User: The target is acyl carrier protein from Bacteroidota: MENIKTDLINILKKYTLAKDVWKNFNENSSIISDLKINSARIVDIVIDLEEKYDIEITDEELEKLTCFKDIVKLIDSKIN
The starting nanobody, numbered sequentially along its chain: EVQLVESGGGLVQAGGSLRLSCVASGITLSNSANAWYRQPPGNERDWVATIYRSVTVYADSVKGRFTVSRDNAKNTLYLQMNSLEPEDTATYYCWDRAADIWGQGTLVTVSS

Predicted structure:
């Protein structure tokens, strides 16, 4: 769980345009509205996660990924 | 050799349509996410559309007008561009995410 959070933060930072959004970051942060990640990059984030953990995120699961904690929960459910 | 080659660009009147093709060799497009980008004259390269598995996503500026698709048997990525406007004028590039390679681009010019 803690390793998943660290890994996810590192992946999300690759796609963050404004770095100051991380000052107010918490686990409920929305990846689009709070972290200001371009919605186009959601596919890139999903692929990075699938490669990192050797998992498959379905199209339905992808559409539900909105905040940091939900992504962590999904990854945890896929690897455990 | 791994290569992406775009084609189909040209001069078209506003309101017209154009279909771009991107043929891949040395890689299999369907194993990856593939995208179209465009670079307007004197500007940065902007994202246009991505296809990954059955998911397609579009920049707001092209939604409803452009359609990205892929023919896996031909290893070819397509961009169908409808209702073209002068602001769509750009060099269009295809990109393969897994290999992180770009084509050389195809110029689209939309005249009023």

Advisor: All structures and binding changes here are computed predictions, not measurements.

User: What does Y52F do to the nanobody?

Advisor: It gives a predicted loss against the starting design. Y52, in CDR2, rests on the target's V43 and I47 and hydrogen bonds to its E50. Phenylalanine keeps the ring but lacks the hydroxyl, and the variant has no reliable placement, which suggests that the polar link matters.

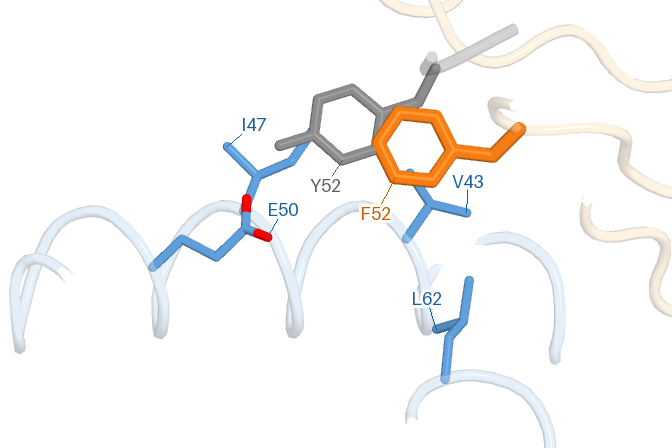
Y52F beside target V43, I47, E50 and L62, with the old side chain gray, the new one orange and target residues blue. The close-ups each come from a single predicted structure, whose polar contacts are dashed; a bond that most other predictions lack is treated as absent in the text.

User: What about N31D, in CDR1?

Advisor: The prediction is essentially unchanged. Neither asparagine nor aspartate makes lasting contact with the target, so the starting design stays.

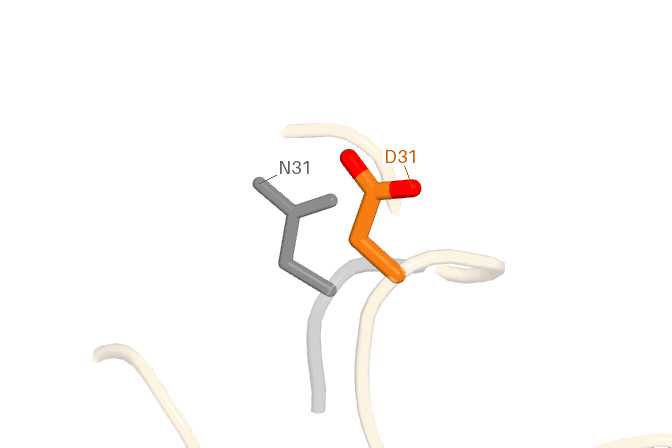
N31D, with no target residue close enough to draw.

User: And A33S?

Advisor: This scores below the starting design. A33, in CDR1, only grazes the target's V43 and I47, and with serine the binding position becomes uncertain. A hydroxyl may be poorly suited to these hydrophobic neighbors.

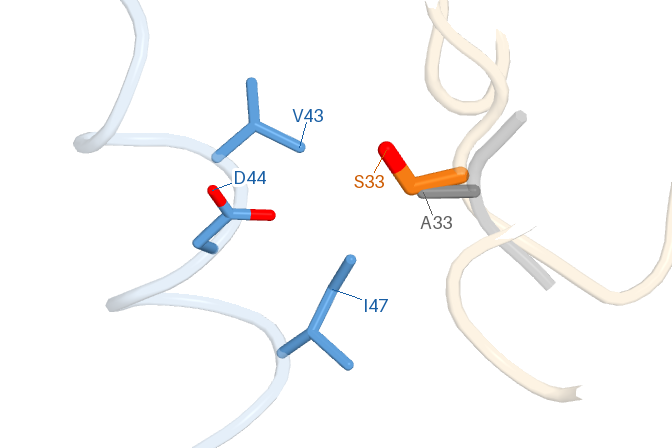
A33S near target V43, D44 and I47.

User: How does T50L/V55M fare?

Advisor: The predicted effect is negative. In CDR2, T50 sits against the target's V43 and V55 against its D59. Both replacements are longer and lack a branch next to the backbone, and no dependable complex emerges. Either might disturb the fit.

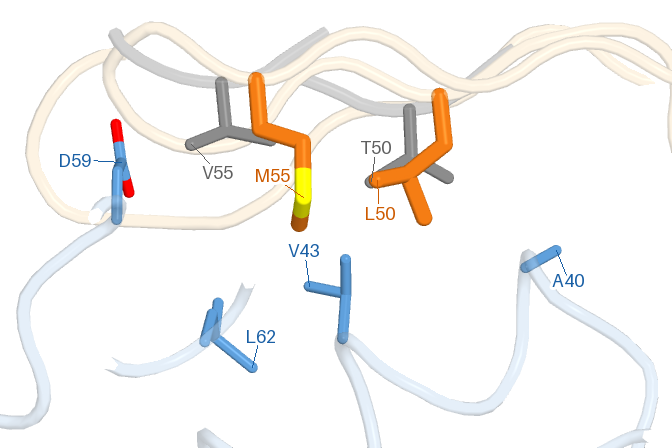
T50L/V55M with target A40, V43, D59 and L62.

User: What happens with A33L/R97G?

Advisor: It is a predicted loss. R97, in CDR3, forms salt bridges with the target's D44, D48 and E51 and lies along its I47. Glycine removes that whole side chain, while leucine adds bulk at binder position 33. The variant has no clear placement, and either swap could be responsible.

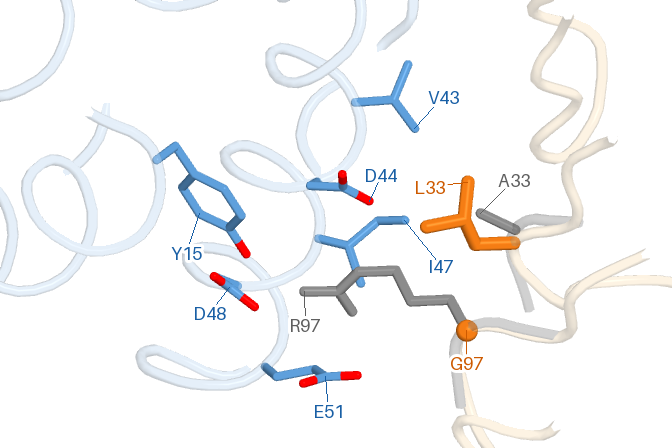
A33L/R97G laid onto the earlier design's pose, with target Y15, V43, D44, I47, D48 and E51.

User: And T50Y/R97I?

Advisor: The pair scores below the starting design, with its position on the target unresolved. Isoleucine could in principle cover the target's I47, but it has no charge for the surrounding acids. Tyrosine also puts a large ring where a compact threonine meets the target's V43.

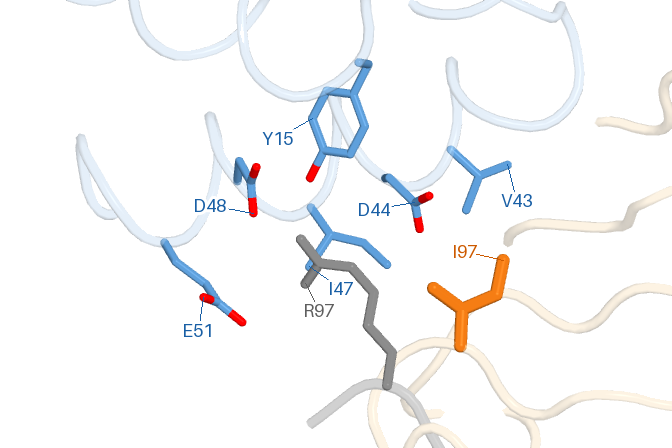
The R97I swap with target Y15, V43, D44, I47, D48 and E51.

User: What does R53Y do?

Advisor: Its predicted effect is negative. R53, in CDR2, forms salt bridges with the target's E50 and E56, leans on E56 and hydrogen bonds to the backbone of its I57. Tyrosine cannot supply the charge for that network, which may be why no convincing complex forms.

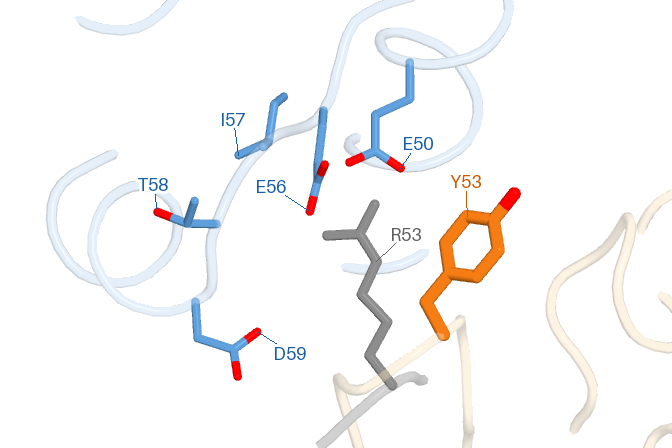
R53Y with target E50, E56, I57, T58 and D59.

User: How about A33L/R97K?

Advisor: This gives a predicted loss. Lysine keeps the positive charge facing the target's D44, D48 and E51, yet the placement is unreliable. With leucine also replacing the small alanine near the target's V43 and I47, lysine's own effect is unknown.

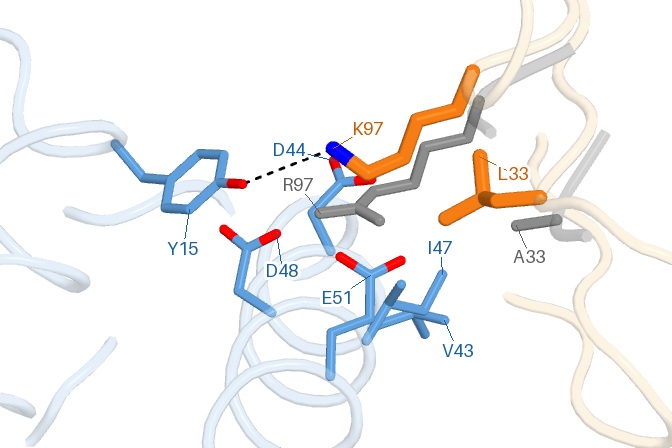
A33L/R97K with target Y15, V43, D44, I47, D48 and E51.

User: And R53K/R97Y?

Advisor: It falls below the starting design in the predictions and finds no settled position. Both salt-bridging arginines change at once. Lysine offers fewer hydrogen-bond donors to the target's E50, E56 and I57 backbone, and tyrosine brings no charge to the acids around its D44.

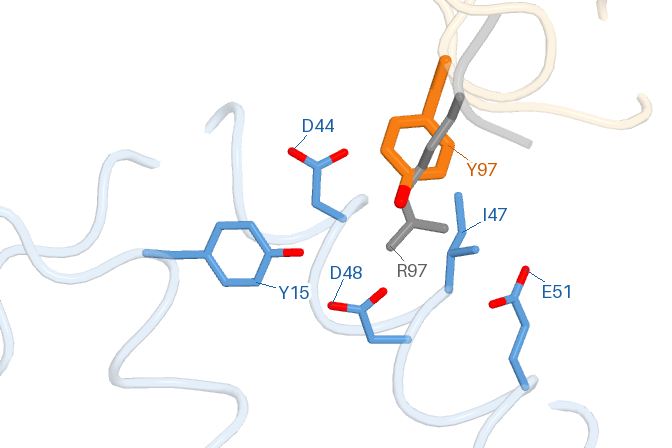
The R97Y swap with target Y15, D44, I47, D48 and E51.

User: What comes of Y52F/R97K?

Advisor: A predicted loss, with no trustworthy binding arrangement. The hydroxyl that bonds to the target's E50 is gone. Since Y52F loses by itself, this says little about lysine at binder position 97.

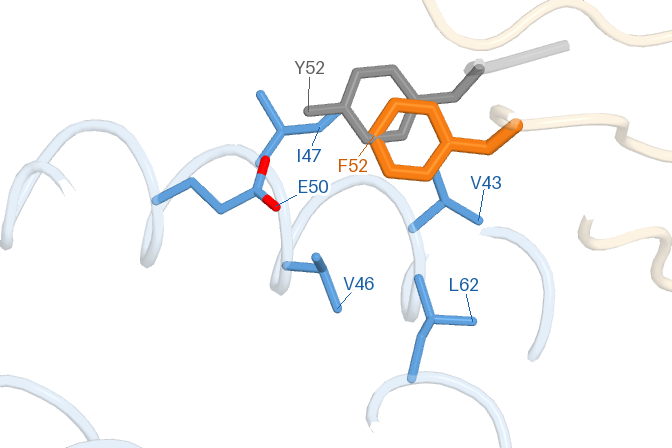
The Y52F swap with target V43, V46, I47, E50 and L62.

User: How does R53H compare?

Advisor: It scores below the starting design, and its placement is doubtful. Histidine is shorter than arginine and mostly uncharged at neutral pH, so it probably cannot bridge the target's E50 and E56.

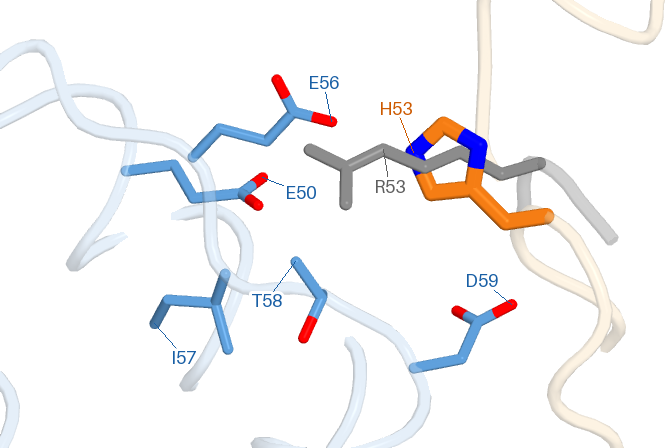
R53H with target E50, E56, I57, T58 and D59.

User: What about Y52K/R97V?

Advisor: The predicted effect is negative, and the complex is poorly defined. Lysine might pair with the target's E50, but it gives up the ring that covers V43 and I47. Valine meanwhile cannot make R97's salt bridges. The two costs cannot be separated.

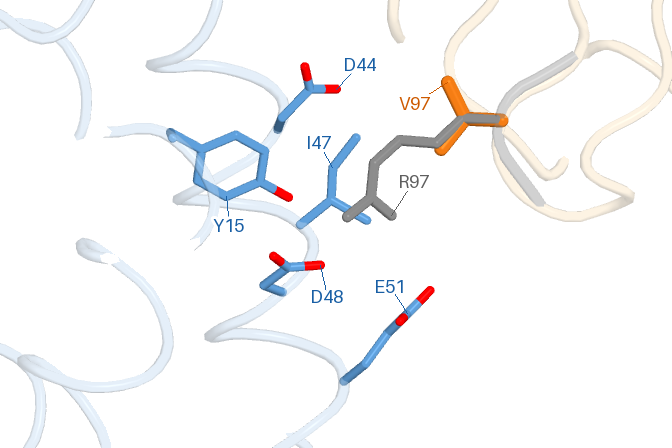
The R97V swap laid onto the earlier design's pose, with target Y15, D44, I47, D48 and E51.

User: And S54V?

Advisor: It brings a predicted loss. S54, in CDR2, hydrogen bonds to the target's D59, and the valine variant has no firm placement. A bulkier, nonpolar side chain may sit badly beside that carboxylate.

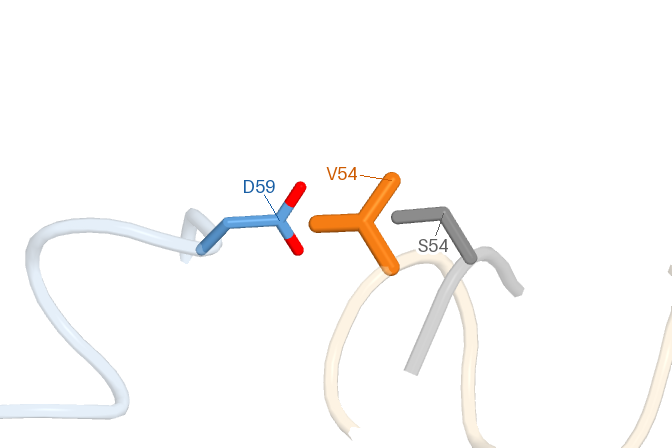
S54V beside target D59.

User: What does V55I/A98D do?

Advisor: It gives a large predicted gain and becomes the best design so far. Where V55 meets only the target's D59, the longer I55 also reaches its hydrophobic L62. Binder position 98, in CDR3, has no lasting target contact before or after.

Elsewhere, the binder's framework W47 gains contact with the target's S39, and Y52 with its V46. The hydrogen bond from binder S54 to target D59 disappears, as does the salt bridge from binder R97 to target D48. Broader packing plausibly outweighs those losses, but neither swap is tested alone, so the credit belongs to the pair.

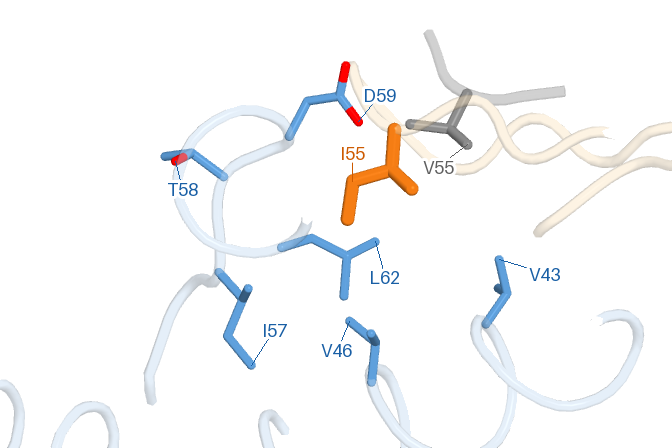
The V55I swap with target V43, V46, I57, T58, D59 and L62.

User: What happens when A33L is added to that design?

Advisor: It scores far below the best design so far. Alanine's light touch on the target's V43 and I47 gives way to an uncertain placement. Leucine matches their hydrophobic character, so crowding is the likelier problem. Taken with the serine result, this suggests a spot suited to something both small and nonpolar.

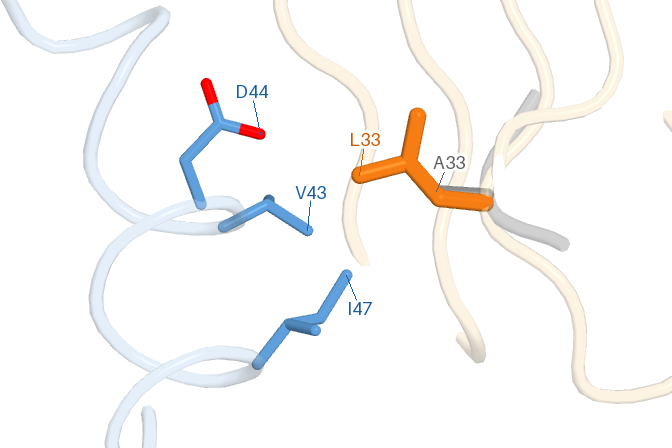
A33L near target V43, D44 and I47.

User: And T56I, in CDR2?

Advisor: The predicted effect is positive, so V55I/T56I/A98D is now the best design so far. T56 only brushes the target's D59, and I56 has no consistent target contact. The contacts do not explain this gain.

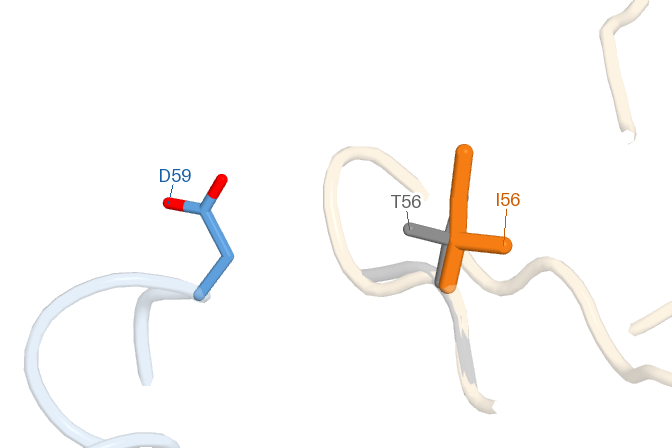
T56I near target D59.

User: How does R53P fare on that background?

Advisor: It is a large predicted loss, leaving no credible complex. Proline cannot reproduce arginine's salt bridges to the target's E50 and E56 or its bond to the I57 backbone. It also restricts the binder's own backbone, which could distort CDR2.

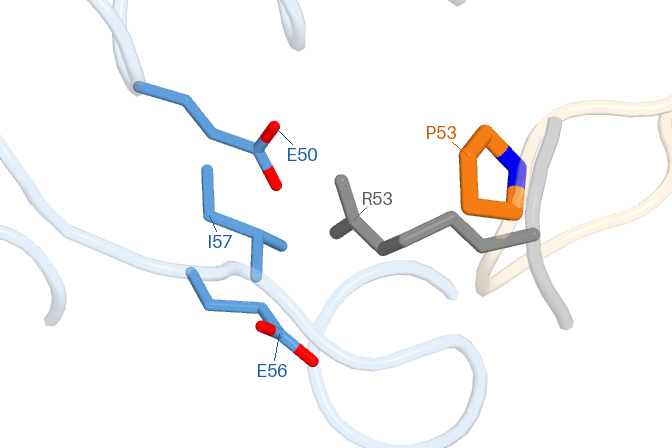
R53P laid onto the earlier design's pose, with target E50, E56 and I57.

User: What about R97L?

Advisor: The predicted effect is strongly negative. In the best design so far, R97 pairs with the target's D44 and rests on its I47, whereas the leucine variant cannot be placed with confidence. Leucine offers hydrophobic surface but no charge, so this single swap points to the salt bridge as important.

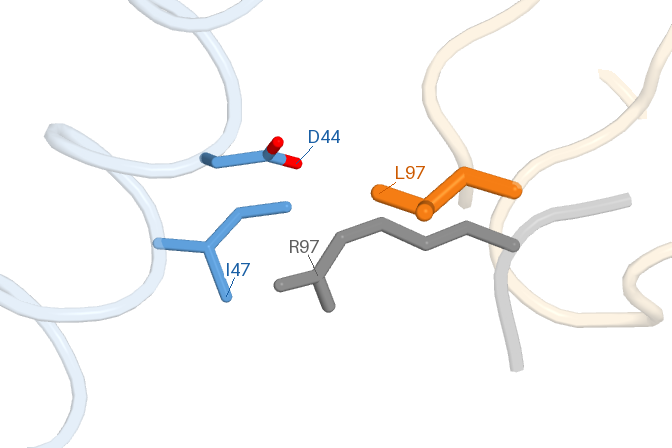
R97L with target D44 and I47.

User: And V57Q/R97K?

Advisor: This scores below the best design so far and is not kept. K97 preserves both the salt bridge to the target's D44 and the contact with its I47. In CDR2, however, V57 sits against the target's I42, while the polar Q57 only skims I42, V43 and L62. The binder's Y52 also loses contact with the target's V46. Looser hydrophobic packing is a plausible cause, though lysine may contribute too.

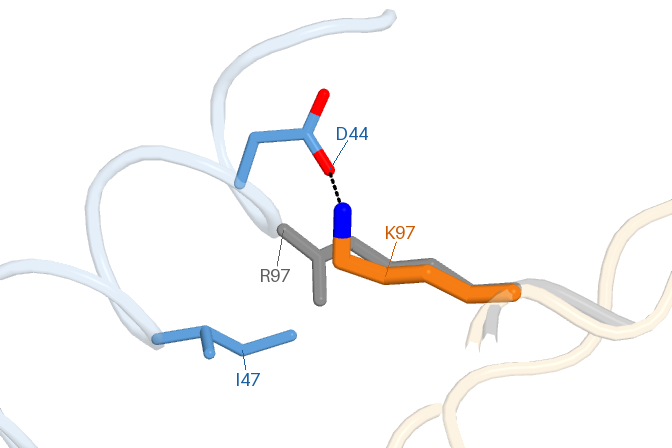
The R97K swap with target D44 and I47.

User: Which design is best overall?

Advisor: V55I/T56I/A98D, which shows a large predicted gain over the start, with a moderately confident interface. Its sequence is: EVQLVESGGGLVQAGGSLRLSCVASGITLSNSANAWYRQPPGNERDWVATIYRSIIVYADSVKGRFTVSRDNAKNTLYLQMNSLEPEDTATYYCWDRDADIWGQGTLVTVSS

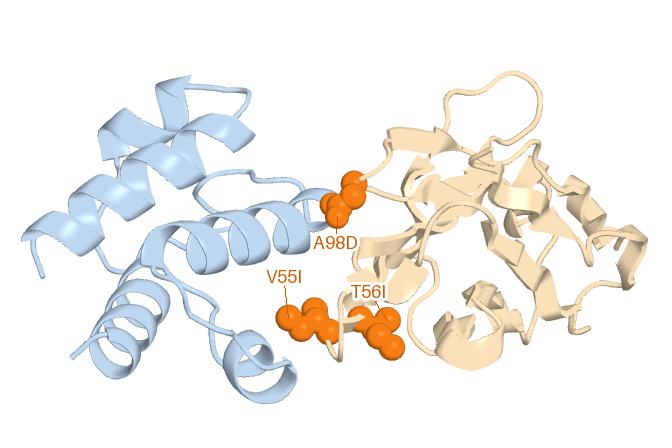
The whole final complex, with the target pale blue, the binder pale orange and the side chains that differ from the start as orange spheres.

User: What does this target want from a binder?

Advisor: The predictions favor hydrophobic packing on its helical surface, flanked by positive charges that meet its acids. CDR2 carries most of the interface. Tyrosine at binder position 52 covers the target's V43, V46 and I47 and hydrogen bonds to its E50. Arginine at 53 links the target's E50 to E56 and the I57 backbone in a loop. In CDR3, position 97 appears to need a long, positive side chain for the target's D44 and I47. Arginine is the supported choice, although lysine can make the same contacts.

Around these, the favored design places W47 on the target's S39 and A40, T50 on V43, S54 on D59, I55 on D59 and L62, and V57 on I42. It also carries D98, which arrives together with I55, and I56, whose predicted benefit is unexplained.

The predictions argue against removing the binder's Y52 hydroxyl, replacing R53, leaving position 97 uncharged, putting serine or leucine at 33, or putting valine at 54. Larger residues at 50, methionine at 55 and glutamine at 57 appear only in losing pairs, so the case against them is weaker.